The target was a DUF2203 domain-containing protein from Planctomycetota.

Target sequence: MPYNQAQVKADSNADHGKKFFSIEEANNSLGYVRRIVDDITIVYTKIVEMRRRLEELGESQFSLSPDSEYEKLMDRLGLLVDELHSMGAELKDFEKGLVDFPSRHKDREVLLCWKQGEDKVEHWHEVDTGYAGRQSIADLK

Starting minibinder sequence: DEEERRRLRRYIALFMALMRSVLRALRRALRAAEAAGASPRVIRAYRELIEEAEKEFVMEYIEFVARFRRRRRRRRQ

Predicted structure:
């Protein structure tokens, strides 16, 4: 009998590692989230521009220590994404600045959805539909 | 450890070479479609594919490096 209770507790612990946001919590975090996402989109733009320039110059230019600058940008982007993920939000698009906040509604998981430039978290979508399936929070049952 | 750093650097170099090769091939295909007079819809589809491929490569790189970074932190603690 004790061993069955221990197994149930272990399964519960796996579920407790994921953070779920209320609409209020997601909106309260936007000051922080917005700053991180602004940096993400800027750094990503620099990465894409650098790659495009390197491709235009051809392969002979790859011997010019591009690893140091390009790798610094990639590392910076990785740290920014880690920062966002560590507070429980999920980056969905580097260019558009799309962020999902895991949430629950009537015992099922949904994703609260925010896009850079929007004033508030006012949309949601099902776990498997993505941005294309986003709906107003007013429609959340 | 020095051997783990060498393996990471080698993996990154191979990943970067693959990424460059794939993106270059896609851009050549876009330029060929443009030269052949492909419709605006086809040109947009190529551009969207290239943009999505770039995002996927960048995300894969970040996730790989992040996992390696987490393993090193755990061993130091």
């Amino acid at each position: 009998m004790p061993y069955n209770q221990a197994q149930v507790k272990a399964d519960s612990n796996a579920d407790h590692g994921k953070k779920f946001f209320s609409i209020e919590e997601a909106n309260n975090s936007l000051g922080y989230v917005r700053r991180i996402v602004d940096d993400i989109t800027i750094v990503y733009t620099k990465i894409v521009e650098m790659r495009r320039r390197l491709e235009e110059l051809g392969e002979s230019q790859f011997s010019l220590s591009p690893d140091s600058e390009y790798e610094k940008l990639m590392d910076r982007l990785g740290l920014l994404v880690d920062e966002l993920h560590s507070m429980g939000a999920e980056l969905k698009d580097f260019e558009k600045g799309l962020v999902d906040f895991p949430s629950r509604h009537k015992d099922r998981e949904v994703l609260l959805c925010w896009k850079q430039g929007e004033d508030k978290v006012e949309h949601w979508h099902e776990v498997d539909t993505g941005y294309a399936g986003r709906q107003s929070i007013a429609d959340l049952k | 450890d020095e051997e783990e750093r060498r393996r990471l650097r080698r993996y990154i170099a191979l990943f970067m070479a693959l990424m460059r090769s794939v993106l270059r091939a896609l851009r050549r295909a876009l330029r060929a479609a443009e030269a052949a007079g492909a419709s605006p819809r086809v040109i947009r589809a190529y551009r969207e594919l290239i943009e999505e491929a770039e995002k996927e490569f960048v995300m894969e790189y970040i996730e790989f490096v992040a996992r390696f970074r987490r393993r090193r932190r755990r061993r130091r603690q």

All structures and binding outcomes here are predictions from modelled interfaces, not measurements.

In round 1, V58Y and I62Y in binder helix 2 were predicted to diminish binding greatly. V58 had rested against target Y44, M74 and F94, and I62 against target L77, G78 and F94. With two tyrosines, the binder could not be placed reliably, suggesting that this largely hydrophobic surface lacked room for one or both rings.

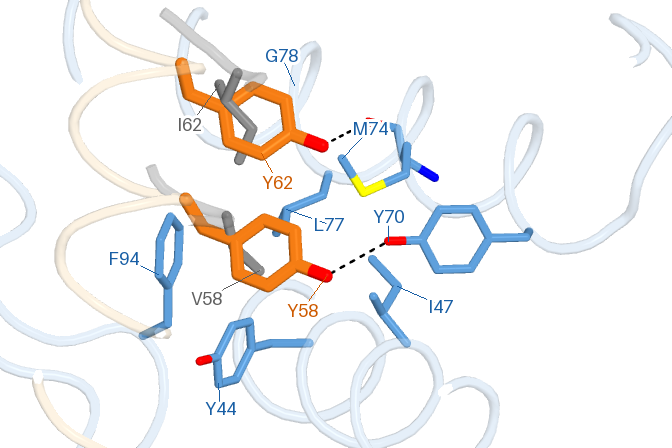
V58Y and I62Y, with old side chains gray, new ones orange and target residues, including Y44, M74 and F94, blue. Only one of the repeated predictions is pictured each time, with dashes for its possible hydrogen bonds; a bond that most other predictions lack is treated as absent in the text.

Round 2 introduced M16L and A17N in helix 1, and the modelled interface improved. M16 had packed against target Y70, whereas L16 only grazed target L64, Y70 and M74. N17 reached target F62, where alanine had lacked a steady partner. The round did not separate their effects, and both substitutions entered the parent sequence.

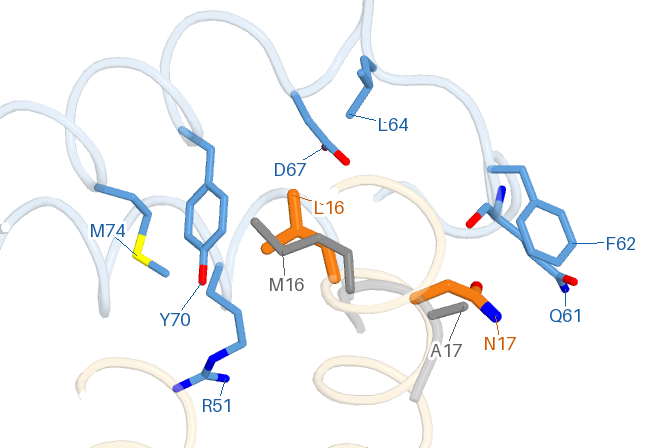
M16L and A17N beside target F62, L64, Y70 and M74.

With E51Y and E54W in helix 2, round 3 ranked far lower. Y51 replaced a repulsion from target E95 with hydrogen bonds to target Y44 and E95. W54 lay across target Y44, I47, V48 and R51 but forfeited the glutamate's salt bridge to R51. The binder shifted, so the added bulk or lost charge pair may have outweighed the new contacts.

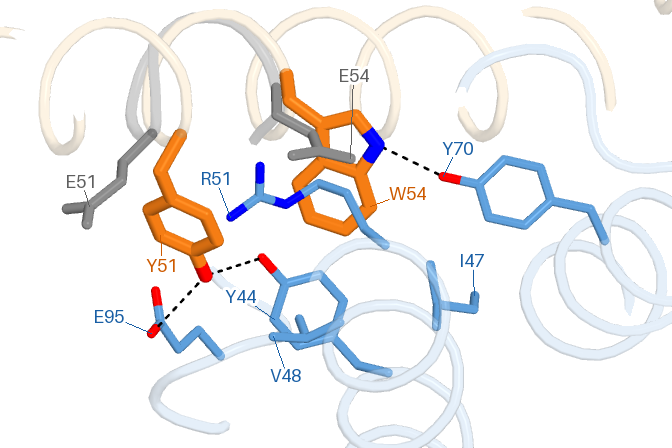
E51Y and E54W near target Y44, R51 and E95, with the old binder overlaid on the new pose.

N17D and R24Q, in helix 1, were computed to be unfavorable in round 4. D17 lost the contact with target F62, while Q24 brushed target S60 from a previously unengaged position. A more negative helix may have been ill suited to the region around target E55 and E59.

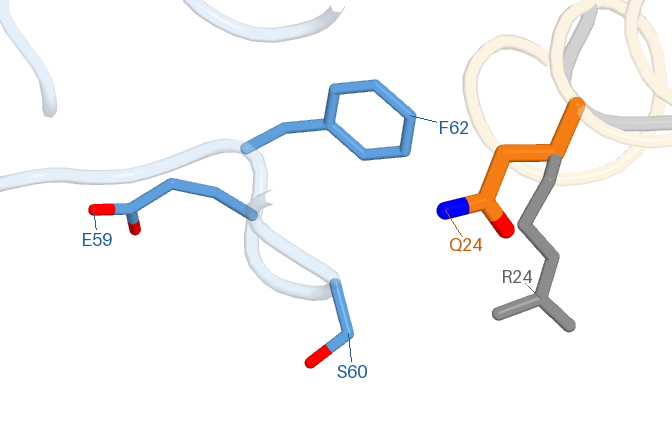
R24Q near target E59, S60 and F62, with the old binder overlaid on the new pose.

Round 5 combined R27H in helix 1 with K55F in helix 2, and the modelled interface deteriorated. H27 gave up a salt bridge to target E55. F55 lay along target L91 to F94 in a shifted pose, without the lysine's bridges to target D93 and E95. Nonpolar packing may have been a poor replacement beside these acids.

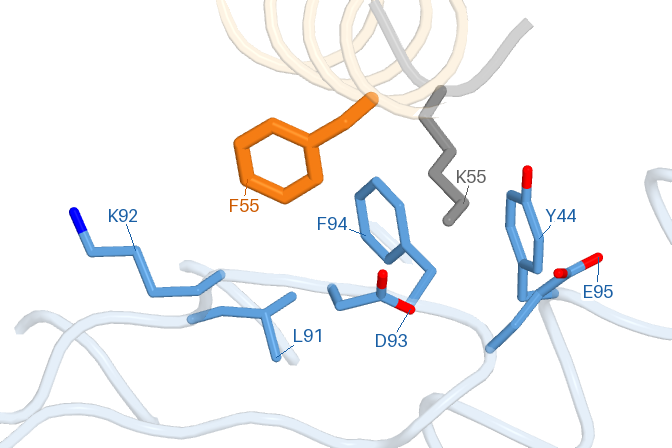
K55F beside target L91, K92, D93, F94 and E95.

In round 6, R24A, R27S, K55Q and V58T were together predicted to boost binding. In helix 1, A24 and S27 lightly touched target E55, and removing R27 ended both its bridge to E55 and its repulsion from target R51. In helix 2, Q55 exchanged salt bridges for hydrogen bonds to target D93 and the F94 backbone, plausibly keeping that polar edge satisfied. T58, similar in shape to valine, kept the same partners. No substitution could be credited alone, and all four joined the parent sequence.

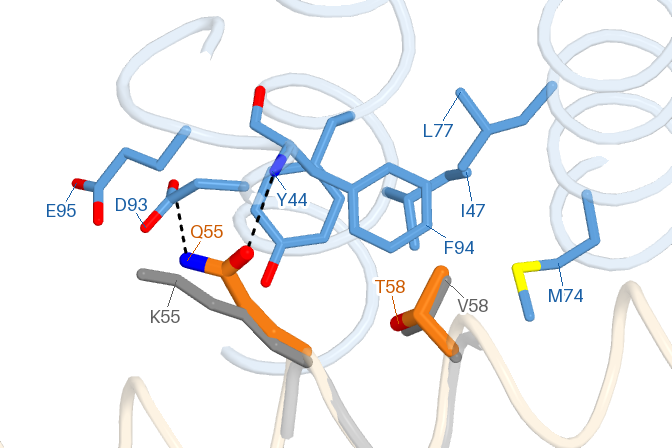
K55Q and V58T beside target Y44, M74, D93 and F94.

A13I and A24D in helix 1 made the round 7 design far less likely to bind, by the model. I13 gained only a glancing contact with target F62, while D24 placed a negative charge beside target E55. That repulsion may explain the accompanying shift in pose.

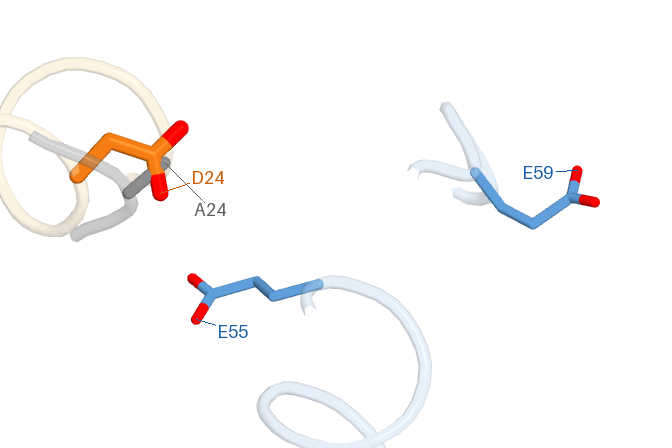
A24D near target E55 and E59.

Round 8 tested R20L alone in helix 1, and it ranked higher. The arginine had touched target F62 and held target E59 through a salt bridge and a backbone hydrogen bond. Leucine instead nestled against target R51, L64 and Y70, while binder M19 regained target Y70 and binder Y61 recovered a hydrogen bond to target D75. Burying a nonpolar side chain here appeared to be worth more than the charge pair, and L20 was carried forward.

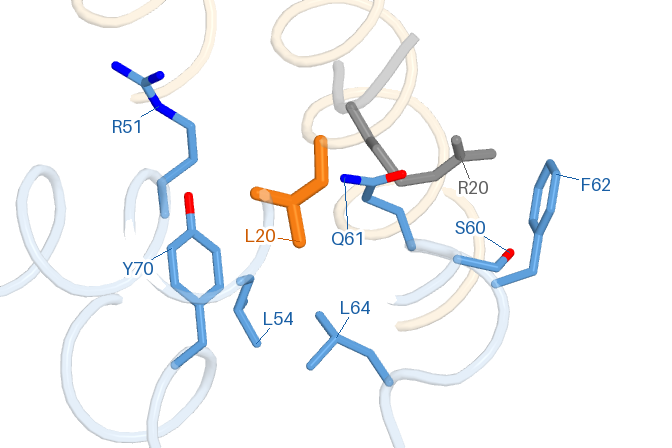
R20L among target R51, F62, L64 and Y70.

Round 9 brought I12Y and A24S to helix 1 and Y61I and I62N to helix 2; the modelled interface deteriorated sharply. Position 61 lost target M74 and D75, and position 62 traded its packing against target L77, G78, V81 and F94 for a hydrogen bond to the target L91 backbone. Y12 and S24 also made hydrogen bonds, but in a different pose, possibly because helix 2 had lost its hydrophobic anchorage.

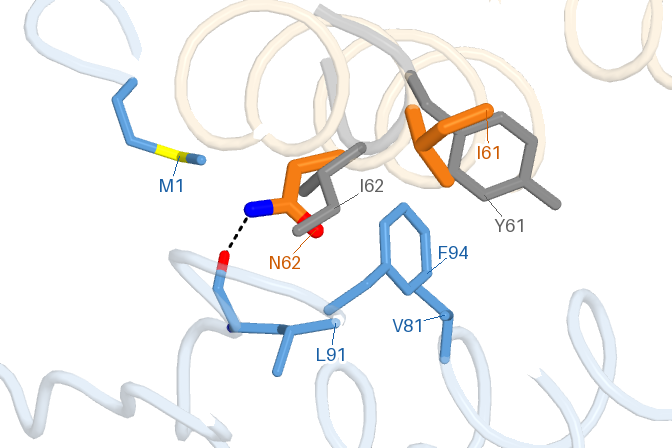
Y61I and I62N near target V81, L91 and F94, with the old binder overlaid on the new pose.

N17A and I62V left predicted binding essentially unchanged in round 10, and the parent sequence was retained. A17 released target F62, and the shorter V62 lost target F94 while still meeting L77, G78 and V81. Neither lost contact seemed essential.

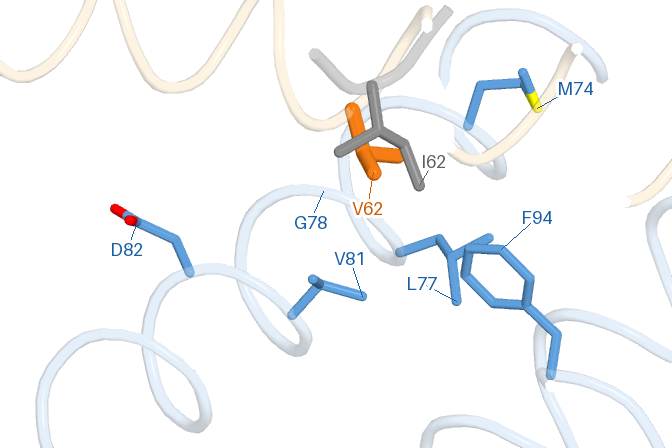
I62V beside target L77, G78, V81 and F94.

In round 11, I12Y and M59Y were computed to be strongly unfavorable. Y12 lost the isoleucine's contact with target E71. In helix 2, M59 had spanned target V81, H85, L91 and F94, but Y59 reached only F94, and the binder shifted. A rigid ring may have fitted this patch less well than flexible methionine, although I12Y could also have been responsible.

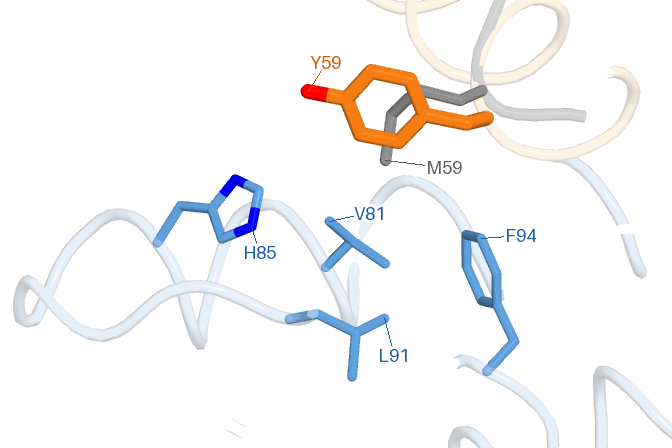
M59Y beside target V81, H85, L91 and F94.

L23Q in helix 1 and Q55T in helix 2 ranked far lower in round 12. Q23 still lay against target R51, as leucine had. T55 kept only its packing against target F94, losing target Y44, D93 and all of the position's hydrogen bonds to the target. Threonine was probably too short for that network, though added polarity at 23 may have contributed.

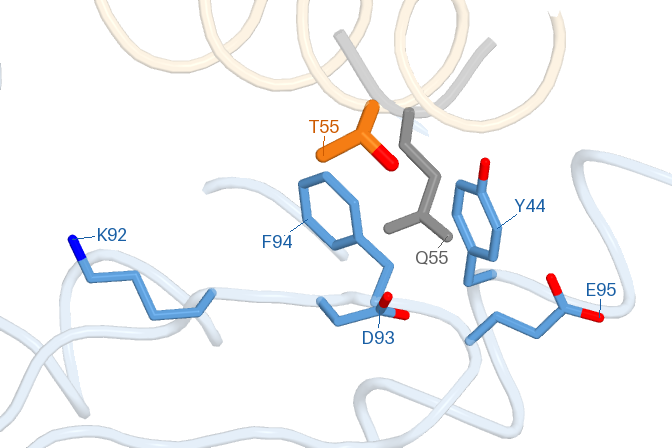
Q55T near target Y44, D93 and F94.

Round 13 examined I62V by itself, which was computed to be neutral and was not kept. Valine again lost target F94 but preserved the other packing, suggesting that a smaller aliphatic side chain sufficed.

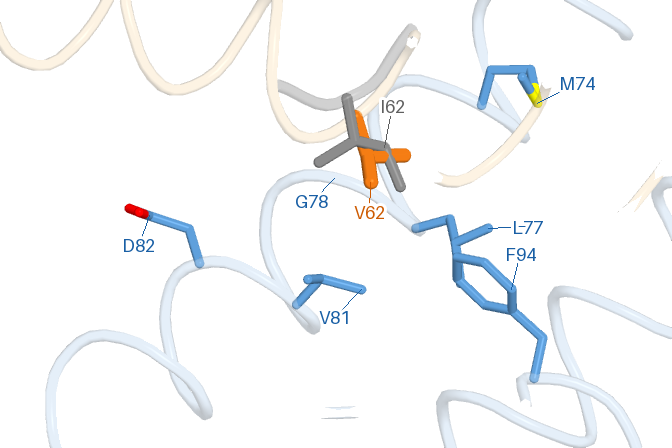
I62V with target L77, G78, V81 and F94.

With I12T and L20I in helix 1, round 14 ranked about level with the parent sequence, which stayed in place. T12 replaced packing against target E71 with a hydrogen bond to it. I20 lost target R51 but held L64 and Y70, so that hydrophobic patch appeared to accept either isomer.

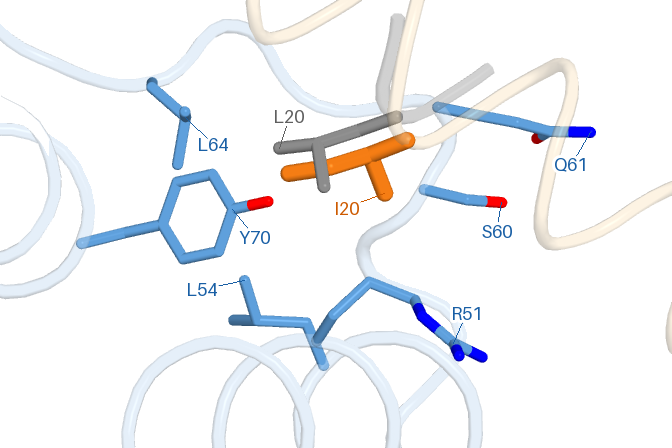
L20I among target R51, L64 and Y70.

In round 15, N17S made little difference to predicted binding and was not adopted. Serine hydrogen-bonded to the backbone of target F62 instead of packing against that residue, consistent with a position tolerant of small, uncharged side chains.

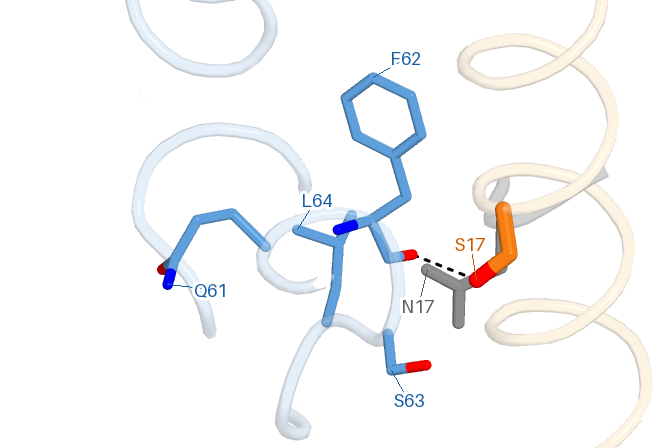
N17S beside target Q61, F62 and S63.

N17T, S21L, L23K and E51N were predicted to diminish binding in round 16. In helix 1, T17 only skimmed the target's S60 to F62 stretch, L21 found no steady partner, and K23 swapped packing against target R51 for a salt bridge to target E55. In helix 2, N51 removed the repulsion from target E95. The pose shifted, separating binder T58 from target M74 and binder M59 from target L91; such packing losses may have outweighed the electrostatic gains.

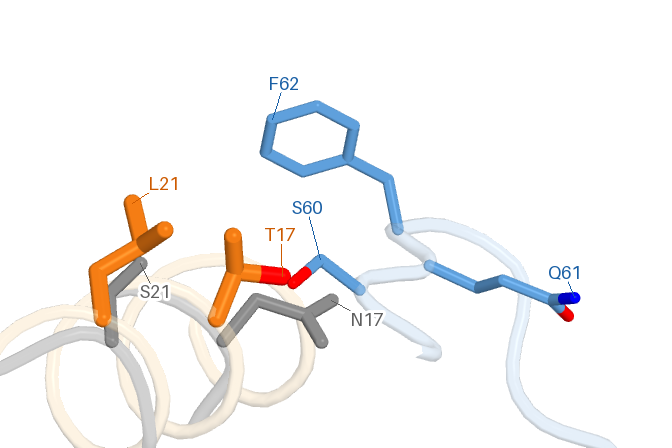
N17T and S21L near target S60, Q61 and F62, with the old binder overlaid on the new pose.

Round 17 combined L23K, S27T, E51L and T58S, leaving the design much less likely to bind, by the model. In helix 1, K23 lost target R51 and T27 lost the serine's hydrogen bond to target E55. In helix 2, L51 had no steady contact, and S58 left target Y44, M74 and F94 to graze K92. The binder adopted a different pose, which obscured the role of each substitution.

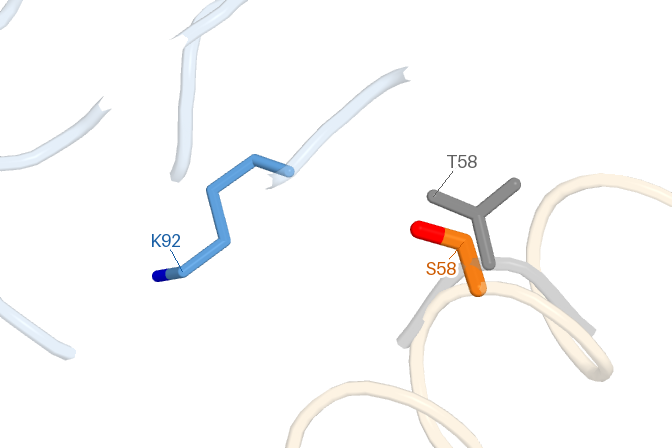
T58S near target K92, with the old binder overlaid on the new pose.

The best design was that of round 8, carrying M16L, A17N, R20L, R24A, R27S, K55Q and V58T. It ranked far higher than the starting minibinder, and its interface was predicted with confidence.

Final sequence: DEEERRRLRRYIALFLNLMLSVLAALSRALRAAEAAGASPRVIRAYRELIEEAEQEFTMEYIEFVARFRRRRRRRRQ

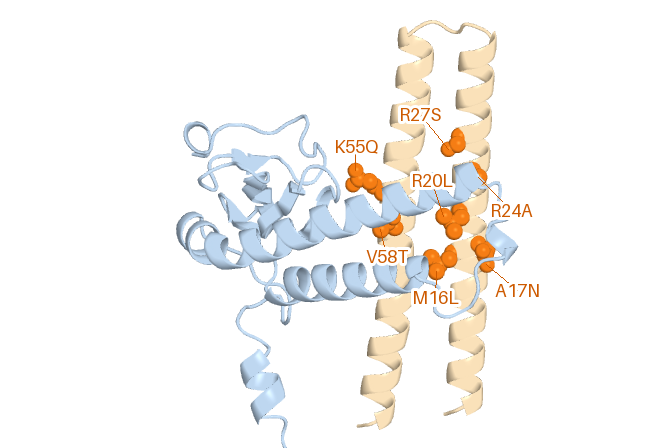
The final complex, with the target pale blue, the binder pale orange and side chains that differ from the start as orange spheres.

Overall, the predictions favored moderately sized nonpolar side chains on both helices, bordered by polar contacts. On helix 1, the clearest preference was for leucine or isoleucine at 20, against target L64 and Y70. Around it, binder L16 and M19 covered target M74, and binder L23 met target R51. Small, uncharged residues suited position 17 beside target F62, and positions 24 and 27 beside target E55.

On helix 2, the favored designs had glutamine at 55, bonding to target D93 and the F94 backbone, and a compact threonine at 58 against target Y44, M74 and F94. Methionine at 59 and isoleucine or valine at 62 covered the surface around target V81. Binder E54, Y61 and R69 supplied polar links to target R51, D75 and D82, respectively.

The predictions disfavored new aromatic rings at 12, 51, 54, 55, 58, 59 and 62, aspartate at 17 or 24, polar replacements for L23 or I62, and threonine at 55. Each was tested only alongside other substitutions, so these cautions apply most firmly to the combinations tried.